Researcher: The target is an endonuclease from Bacteroidota, possibly a single domain of it: MDIFVYILFSIKDDDRFEFGFASDLETRIKAHNQGLSPLTKNFRPWKLFATKKVETRSQAAIMVKDLRRMKSKDGMVIYMLQNDFVVSKE

The starting antibody Fv, numbered sequentially along each chain, is: VH: QVQLQQSGADLVRPGASVKLSCTASGFEFTDFSMHWVKQRPEQGLEWIGRIDPGNGDTKYAPKFQDKATLTADTSSNTAYLQLSSLTSEDTAVYYCGRTSSDGSWGQGTTLTVSS VL: DIVMTQSQKLMSTSVGDRVSITCKASQIVYYFLAWYQQKPGQSPKPLIYLAFFRNTGVPDRFTGSGSGTDFTLTINNVQSDDLADYFCLQKSDDVLTFGAGTKLELK

Predicted structure:
């Protein structure tokens, strides 16, 4: 089963990033954009910035915690590059 | 719908101060930074600074540190740019705006500093 | 401060051409670069953010590319409506800086 760690950015504020993981990435992004999460609904719409495919939910949870601990967007990008995230072409 | 309405054109004398306004609607004023940009003919765009209206924090470009003061009034959803010790170099169009992709810029305020 | 250099100040083109406008940062800005369009008498209008994401309503003939320090805005099949000034903006640092701009005009 494929699990994706994802990084989203807000179109309303492209300095805002959200991190999570899902096995169905498209459905998860749609849920954020339908306003189903209180943390993300006020800065909709959200777009995919980057993903990382991982093998286990435990690996995904560790990566999301690491991303949430970054103190800057530079730190986020450095983490992405060190862990071979795929940046969205859109 | 995001709208930023700026104060009208102003003509002032050298040495004076001026306070330009930018009134926001269509978004939560305290959730987003408000940026100010100066544009002189053939000089392009210069970032002056930003204010975070929710907590009053500011950041200025070094060139404007002693020239500009940014404030915000959350009761009127209005951001202000105060310029002090005006010279002819301060003659420009001043924009307020959000730098996000969904952000809007105000229509600009033309400031003329002349004797 | 991060200096943003747009080496071409003026570019002359024809309708239907491909144009590439470059922007170079004095230090790494990763993906935190935006492109703005400004037509005479108008406020700046966002085109591209995060180096390559188009703003809503921007035609797909506008593409952004690059990362790190070297960035390009490419306009395919130039239209008369694309004649404007184009500016890059870095948002990597707390102090934001614009490039000096590139004016695109018809031959």
């Amino acid at each position: 089963m494929d699990i994706f760690v994802y990084i989203l950015f807000s179109i309303k504020d492209d300095d805002r990033f959200e991190f999570g993981f899902a096995s169905d990435l498209e459905t998860r992004i749609k849920a954020h954009n339908q306003g189903l999460s209180p943390l993300t609904k006020n800065f909709r719409p959200w777009k995919l910035f980057a993903t990382k495919k991982v093998e286990t939910r435990s690996q995904a949870a560790i990566m999301v915690k690491d991303l949430r601990r970054m103190k800057s967007k530079d730190g986020m990008v450095i983490y992405m590059l060190q862990n071979d995230f795929v940046v969205s072409k859109e | 719908q995001v709208q930023l309405q700026q104060s009208g054109a102003d003509l002032v004398r050298p040495g004076a101060s001026v306070k330009l306004s930018c009134t926001a609607s269509g978004f939560e004023f305290t959730d987003f930074s408000m940026h100010w940009v100066k544009q002189r003919p053939e000089q392009g765009l210069e970032w002056i600074g930003r204010i975070d209206p929710g907590n009053g924090d500011t950041k200025y470009a070094p060139k404007f540190q002693d020239k500009a003061t940014l404030t915000a009034d959350t009761s009127s959803n209005t951001a202000y740019l105060q310029l002090s010790s005006l010279t002819s170099e301060d003659t420009a169009v001043y924009y307020c705006g959000r730098t996000s992709s969904d952000g809007s810029w105000g229509q600009g305020t033309t400031l003329t500093v002349s004797s | 401060d991060i200096v943003m250099t747009q080496s071409q100040k003026l570019m002359s083109t024809s309708v239907g051409d491909r144009v590439s406008i470059t922007c170079k940062a004095s230090q790494i800005v990763y993906y935190f670069l935006a492109w703005y369009q400004q037509k005479p008498g108008q406020s700046p209008k966002p085109l591209i953010y995060l180096a390559f994401f188009r703003n809503t309503g921007v035609p797909d003939r506008f593409t952004g590319s690059g990362s790190g320090t070297d960035f390009t805005l490419t306009i395919n099949n130039v239209q008369s409506d694309d004649l404007a000034d184009y500016f890059c903006l870095q948002k990597s640092d707390d102090v934001l800086t614009f490039g000096a701009g590139t004016k695109l005009e018809l031959k």

Modeller: All structures and binding effects here are computed predictions, not measurements.

Researcher: What does light-chain F53Y, in CDR-L2, do in the first round?

Modeller: Predicted affinity is essentially unchanged, so F53 stays. The phenylalanine lies against target F9, K47, F49, S88 and E90. Tyrosine keeps F9 and K47 and forms a hydrogen bond to the backbone of S88, but loses F49 and E90. The new polar contact may roughly offset the lost packing.

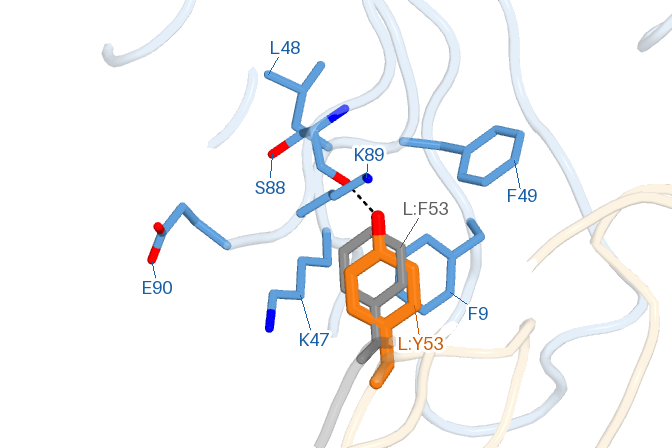
Light-chain F53Y near target F9, K47, F49 and S88, with the old side chain in gray, the new one in orange and target residues in blue. Throughout, dashed lines are the polar contacts of just the one model drawn; the text goes by what most predictions agree on, which may be fewer bonds.

Researcher: What about light-chain Y30L, in CDR-L1?

Modeller: It is predicted to weaken binding and is dropped. Tyrosine covers D74, V77 and I78 on a target helix, while leucine reaches only D74 and V77. Leucine is hydrophobic, but its shorter, branched shape probably covers this surface less well than a flat ring.

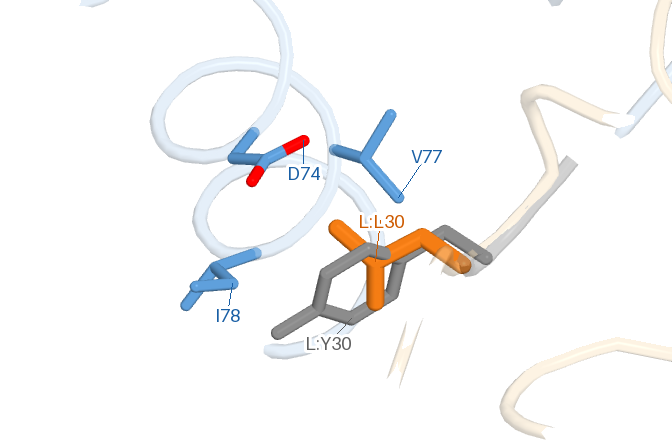
Light-chain Y30L beside target D74, V77 and I78.

Researcher: And light-chain F32E, in the same loop?

Modeller: Predicted affinity decreases sharply, so F32 remains. Its ring sits against target F17, K73 and V77. The mutant cannot be placed reliably on the target, so its contacts are unknown. A likely cost is putting a carboxylate into a largely nonpolar patch, even with a lysine nearby.

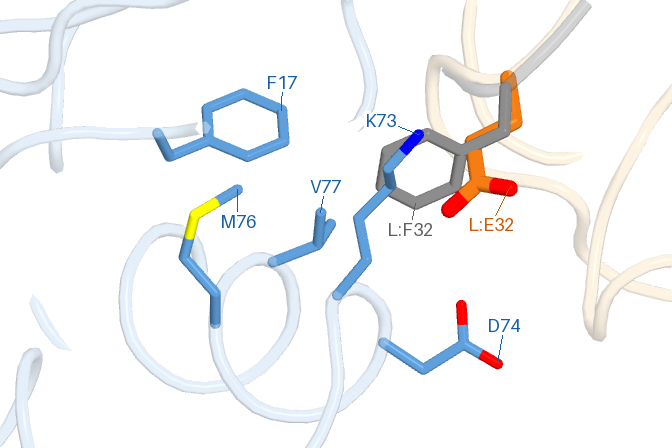
Light-chain F32E with target F17, K73 and V77.

Researcher: How does its neighbour, light-chain Y31M, fare?

Modeller: This mutation is predicted to destabilize the complex and is not kept. Tyrosine spans target F49 and V87, on strands, and V77, on the helix. Methionine retains only F49, and light-chain Y30 also loses touch with target I78. A flexible chain seems unable to bridge these elements as the broad, rigid ring does.

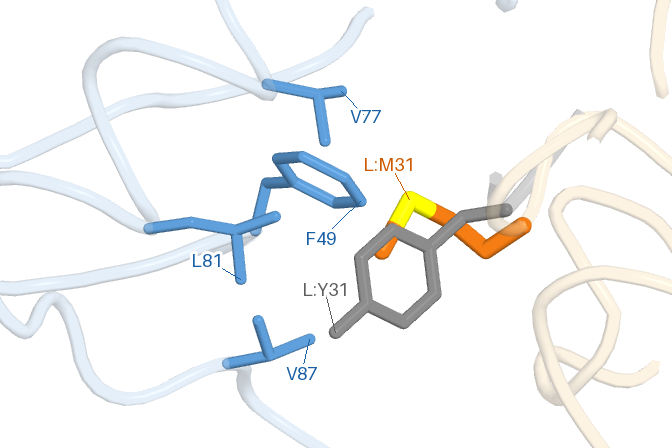
Light-chain Y31M among target F49, V77, L81 and V87.

Researcher: What happens with heavy-chain D102E, in CDR-H3?

Modeller: Predicted binding is about level with the running best, which keeps D102. Both residues rest against target I11 and K12 and form a backbone-to-backbone hydrogen bond with I11. That bond does not involve the side chain, which may be why an extra methylene matters little.

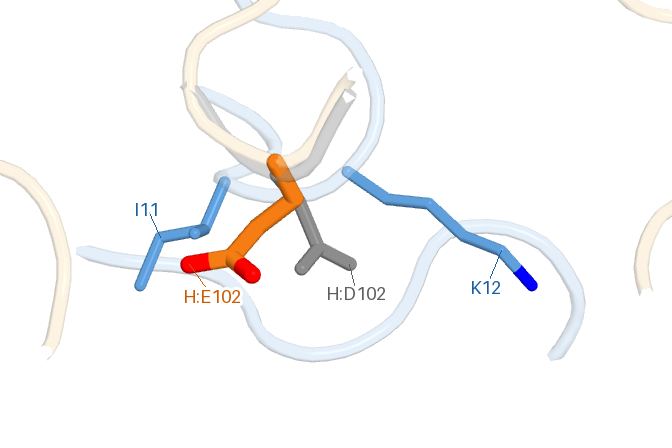
Heavy-chain D102E beside target I11 and K12.

Researcher: What does light-chain Y30S do?

Modeller: Predicted affinity decreases, and tyrosine stays. Serine touches target V77 but gives up D74 and I78. Together with the leucine result, this suggests that the position needs a broad surface against the helix, which neither a small polar residue nor an aliphatic one supplies.

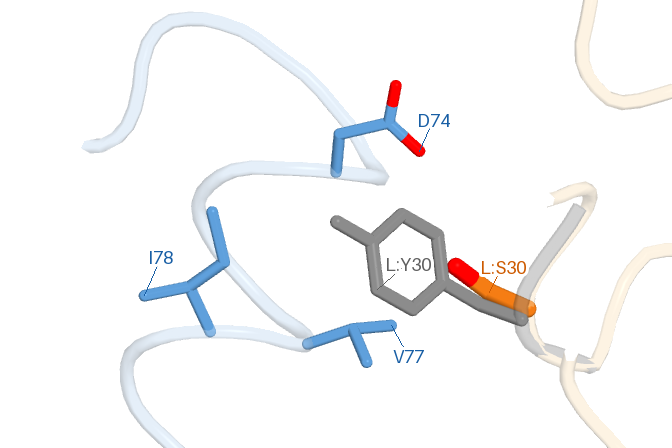
Light-chain Y30S with target D74, V77 and I78.

Researcher: And light-chain Y30F?

Modeller: There is no clear change in predicted affinity, so the running best stands. Phenylalanine meets target D74, V77 and I78 just as tyrosine does. The two differ only by a hydroxyl, so the ring appears to be the useful part.

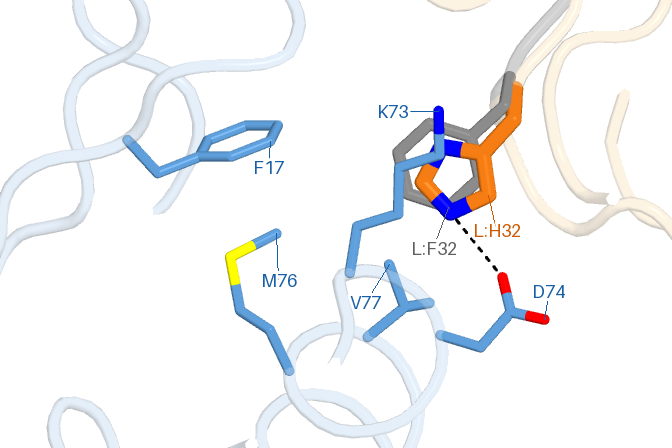
Light-chain F32H, the mutation in the following round, with target F17, K73, D74 and V77.

Researcher: What about light-chain F32H, which in order of testing comes just before Y30F and starts from the same running best?

Modeller: It is predicted to weaken binding and is set aside. Histidine keeps the contact with target K73 and gains a hydrogen bond to D74, but loses F17 and V77. The polar bond apparently does not repay the lost hydrophobic packing, in line with the glutamate result. Y30F, by comparison, preserves its nonpolar contacts.

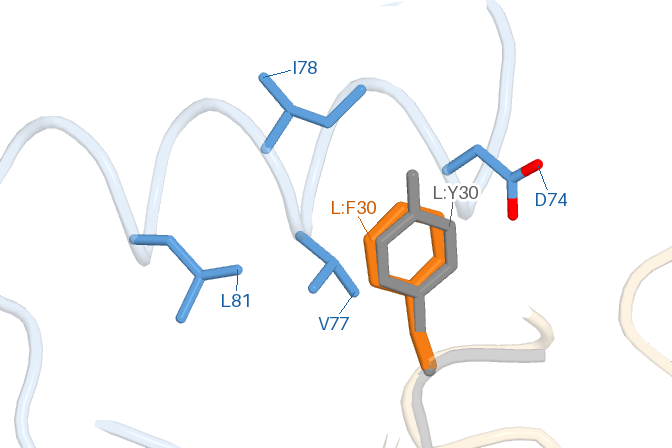
Light-chain Y30F beside target D74, V77, I78 and L81.

Researcher: How does the framework mutation light-chain Y49H do?

Modeller: It is predicted to strengthen binding and becomes the running best. Tyrosine contacts target F9 and D14, whereas histidine at this stage contacts only F9. Elsewhere, heavy-chain S100 gains packing against target K12. A smaller, more polar ring may suit the space beside the acidic D14, but the contacts alone do not clearly explain the gain.

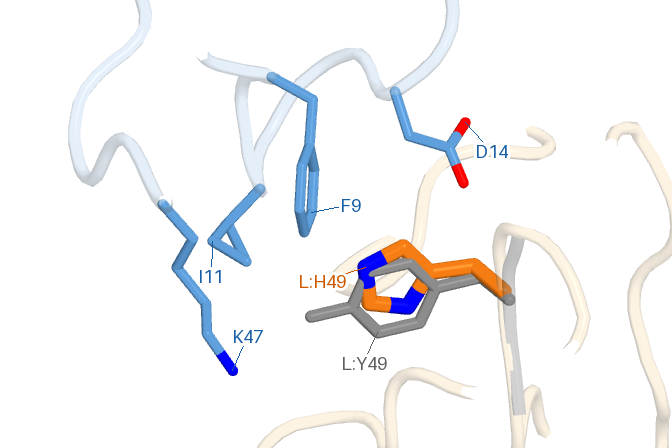
Light-chain Y49H near target F9, I11, D14 and K47.

Researcher: With that in place, what does heavy-chain S100L in CDR-H3 do?

Modeller: Predicted affinity increases, so the running best now carries both mutations. Serine lies against target K12 and hydrogen-bonds to its backbone, while leucine makes no consistent contact with the target. The gains appear nearby: heavy-chain T99 now bonds to the K12 backbone and touches target D13, and heavy-chain D31 gains a hydrogen bond to target N42. Leucine may act indirectly, by favoring a loop shape that presents other residues better.

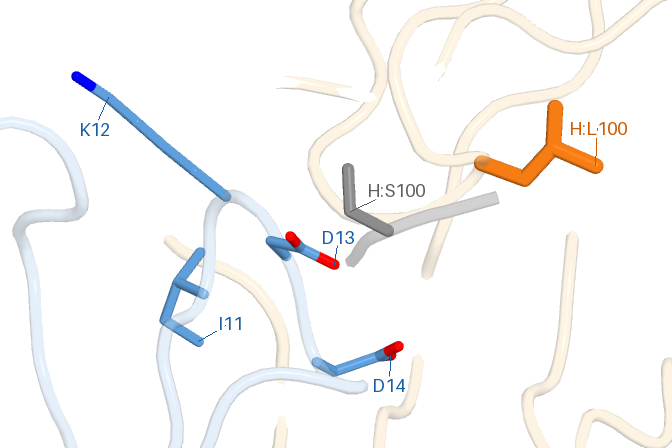
Heavy-chain S100L with target I11, K12, D13 and D14.

Researcher: What about heavy-chain D31E, in CDR-H1?

Modeller: The predicted stability of the complex hardly moves, and D31 is retained. Either residue makes a backbone hydrogen bond with target R16, bonds to N42 and rests against F43. Glutamate adds some packing with N42, to no evident benefit, so the site seems to accept either length of acidic side chain.

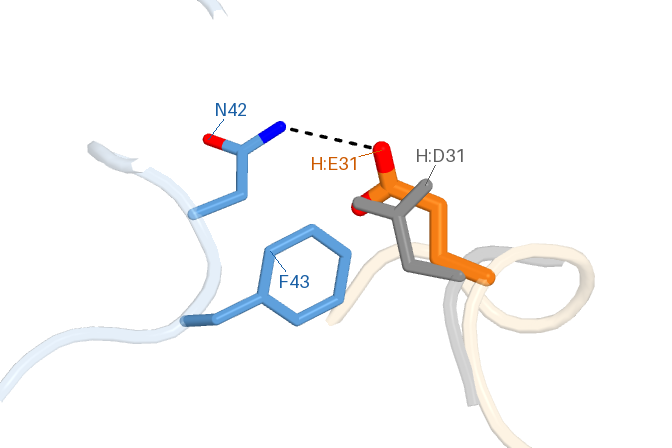
Heavy-chain D31E beside target N42 and F43.

Researcher: And light-chain K91S, in CDR-L3?

Modeller: It is predicted to destabilize the complex greatly, so lysine stays. Serine preserves the backbone hydrogen bond with target K73 but cannot form lysine's salt bridge to target D14. Heavy-chain S101 also loses its hydrogen bonds to target D14 and the I11 backbone, along with its D13 contact, and instead leans against D14. The long, positive side chain probably both pairs with D14 and helps hold that target loop against CDR-H3.

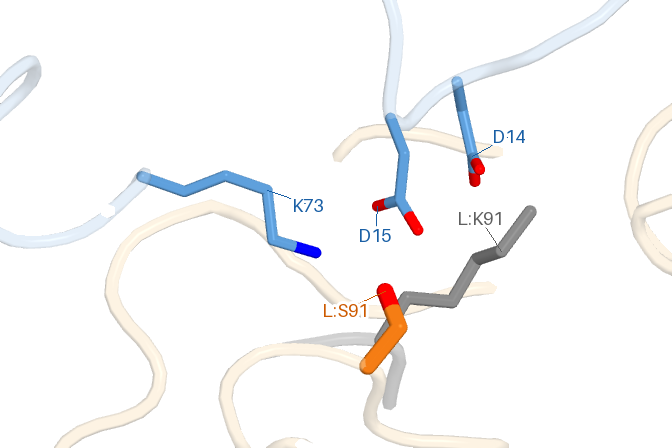
Light-chain K91S with target D14, D15 and K73.

Researcher: What does heavy-chain T99S do?

Modeller: It is roughly neutral for predicted binding, and T99 is kept. Serine still touches target D13, but the hydrogen bond to the K12 backbone disappears, as does the one from heavy-chain S101 to target D14. Those bonds seem dispensable here, which hints that losing the S101 bond to D14 is not the main cost of K91S.

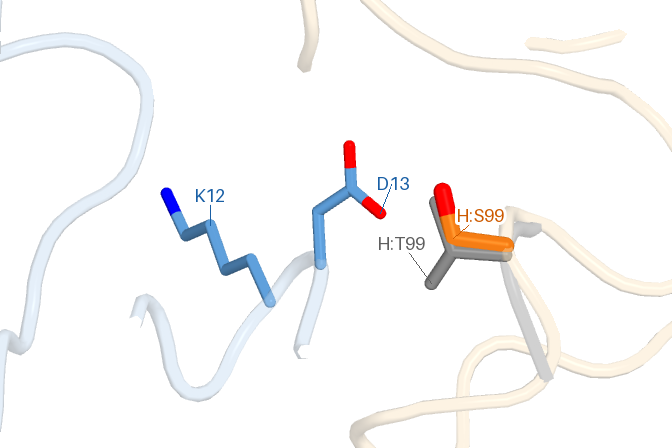
Heavy-chain T99S beside target K12 and D13.

Researcher: How does light-chain F32H fare on the present running best?

Modeller: Predicted affinity decreases again, and the mutation is dropped. Phenylalanine now contacts target M76 as well as F17, K73 and V77. Histidine holds only K73 of these and adds its hydrogen bond to D74, while heavy-chain S101 loses its bond to the target I11 backbone. The apparent preference for a nonpolar ring holds in both backgrounds.

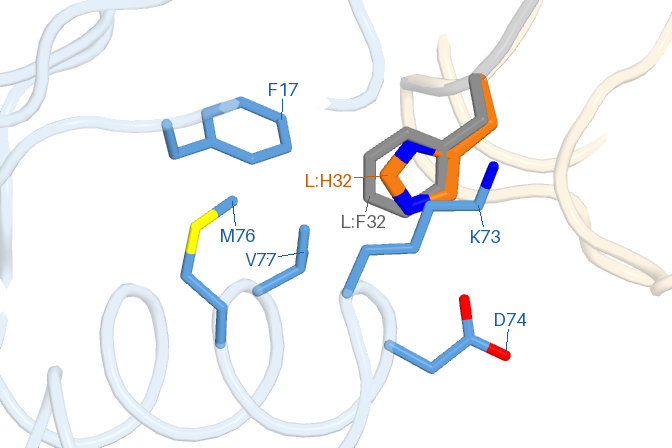
Light-chain F32H among target F17, K73, D74, M76 and V77.

Researcher: And light-chain Y30F in this background?

Modeller: Predicted binding is much the same, so Y30 remains. Both rings lie against target D74 and V77, and neither now reaches I78. Once more, the hydroxyl seems to contribute little.

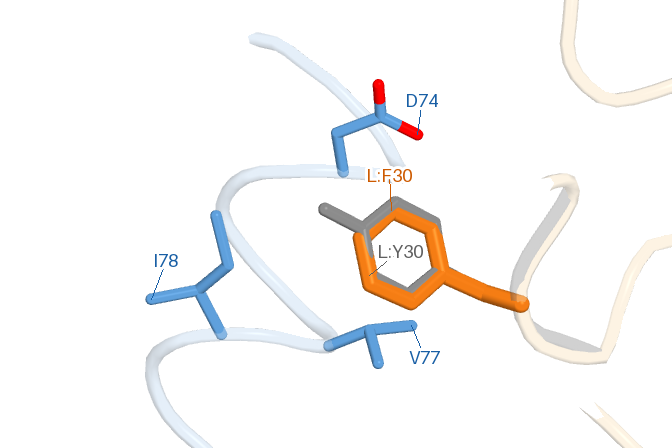
Light-chain Y30F with target D74, V77 and I78.

Researcher: Which design is best overall?

Modeller: The one carrying light-chain Y49H and heavy-chain S100L: VH: QVQLQQSGADLVRPGASVKLSCTASGFEFTDFSMHWVKQRPEQGLEWIGRIDPGNGDTKYAPKFQDKATLTADTSSNTAYLQLSSLTSEDTAVYYCGRTLSDGSWGQGTTLTVSS VL: DIVMTQSQKLMSTSVGDRVSITCKASQIVYYFLAWYQQKPGQSPKPLIHLAFFRNTGVPDRFTGSGSGTDFTLTINNVQSDDLADYFCLQKSDDVLTFGAGTKLELK

It is predicted to bind far better than the start, with a confidently modelled interface. In this complex, light-chain H49 touches target F9, I11 and D14 and hydrogen-bonds to D14, a bond not seen when the histidine is first introduced.

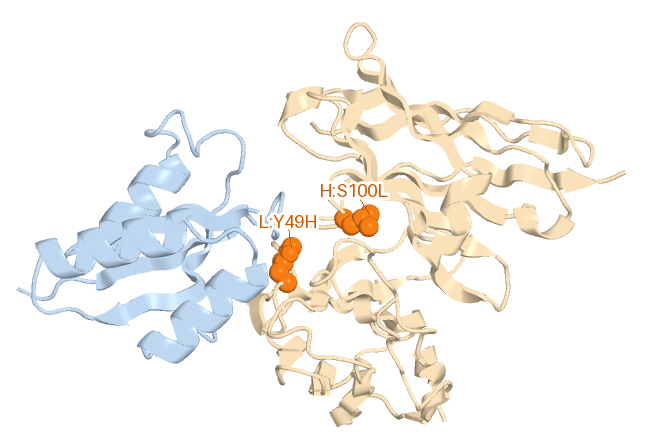
The whole final complex, with the target in pale blue, the binder in pale orange and the side chains of light-chain H49 and heavy-chain L100 as orange spheres.

Researcher: What does this target want from a binder?

Modeller: The predictions favor aromatic rings at light-chain positions 30, 31 and 32, covering the target helix around V77 and the strand residues F17, F49 and V87. Tyrosine or phenylalanine serves at 30, tyrosine is favored at 31 and phenylalanine at 32. Either ring also serves at light-chain 53, against target F9.

At the target loop from I11 to D14, they favor lysine at light-chain 91 for the salt bridge, histidine at light-chain 49, and leucine at heavy-chain 100, whose benefit appears indirect. Heavy-chain 31, 99 and 102 tolerate conservative swaps without gain.

The changes to avoid, on these predictions, are replacing the rings at light-chain 30 or 31 with small or aliphatic side chains, putting a polar or especially an acidic residue at light-chain 32, and removing the positive charge that pairs with target D14.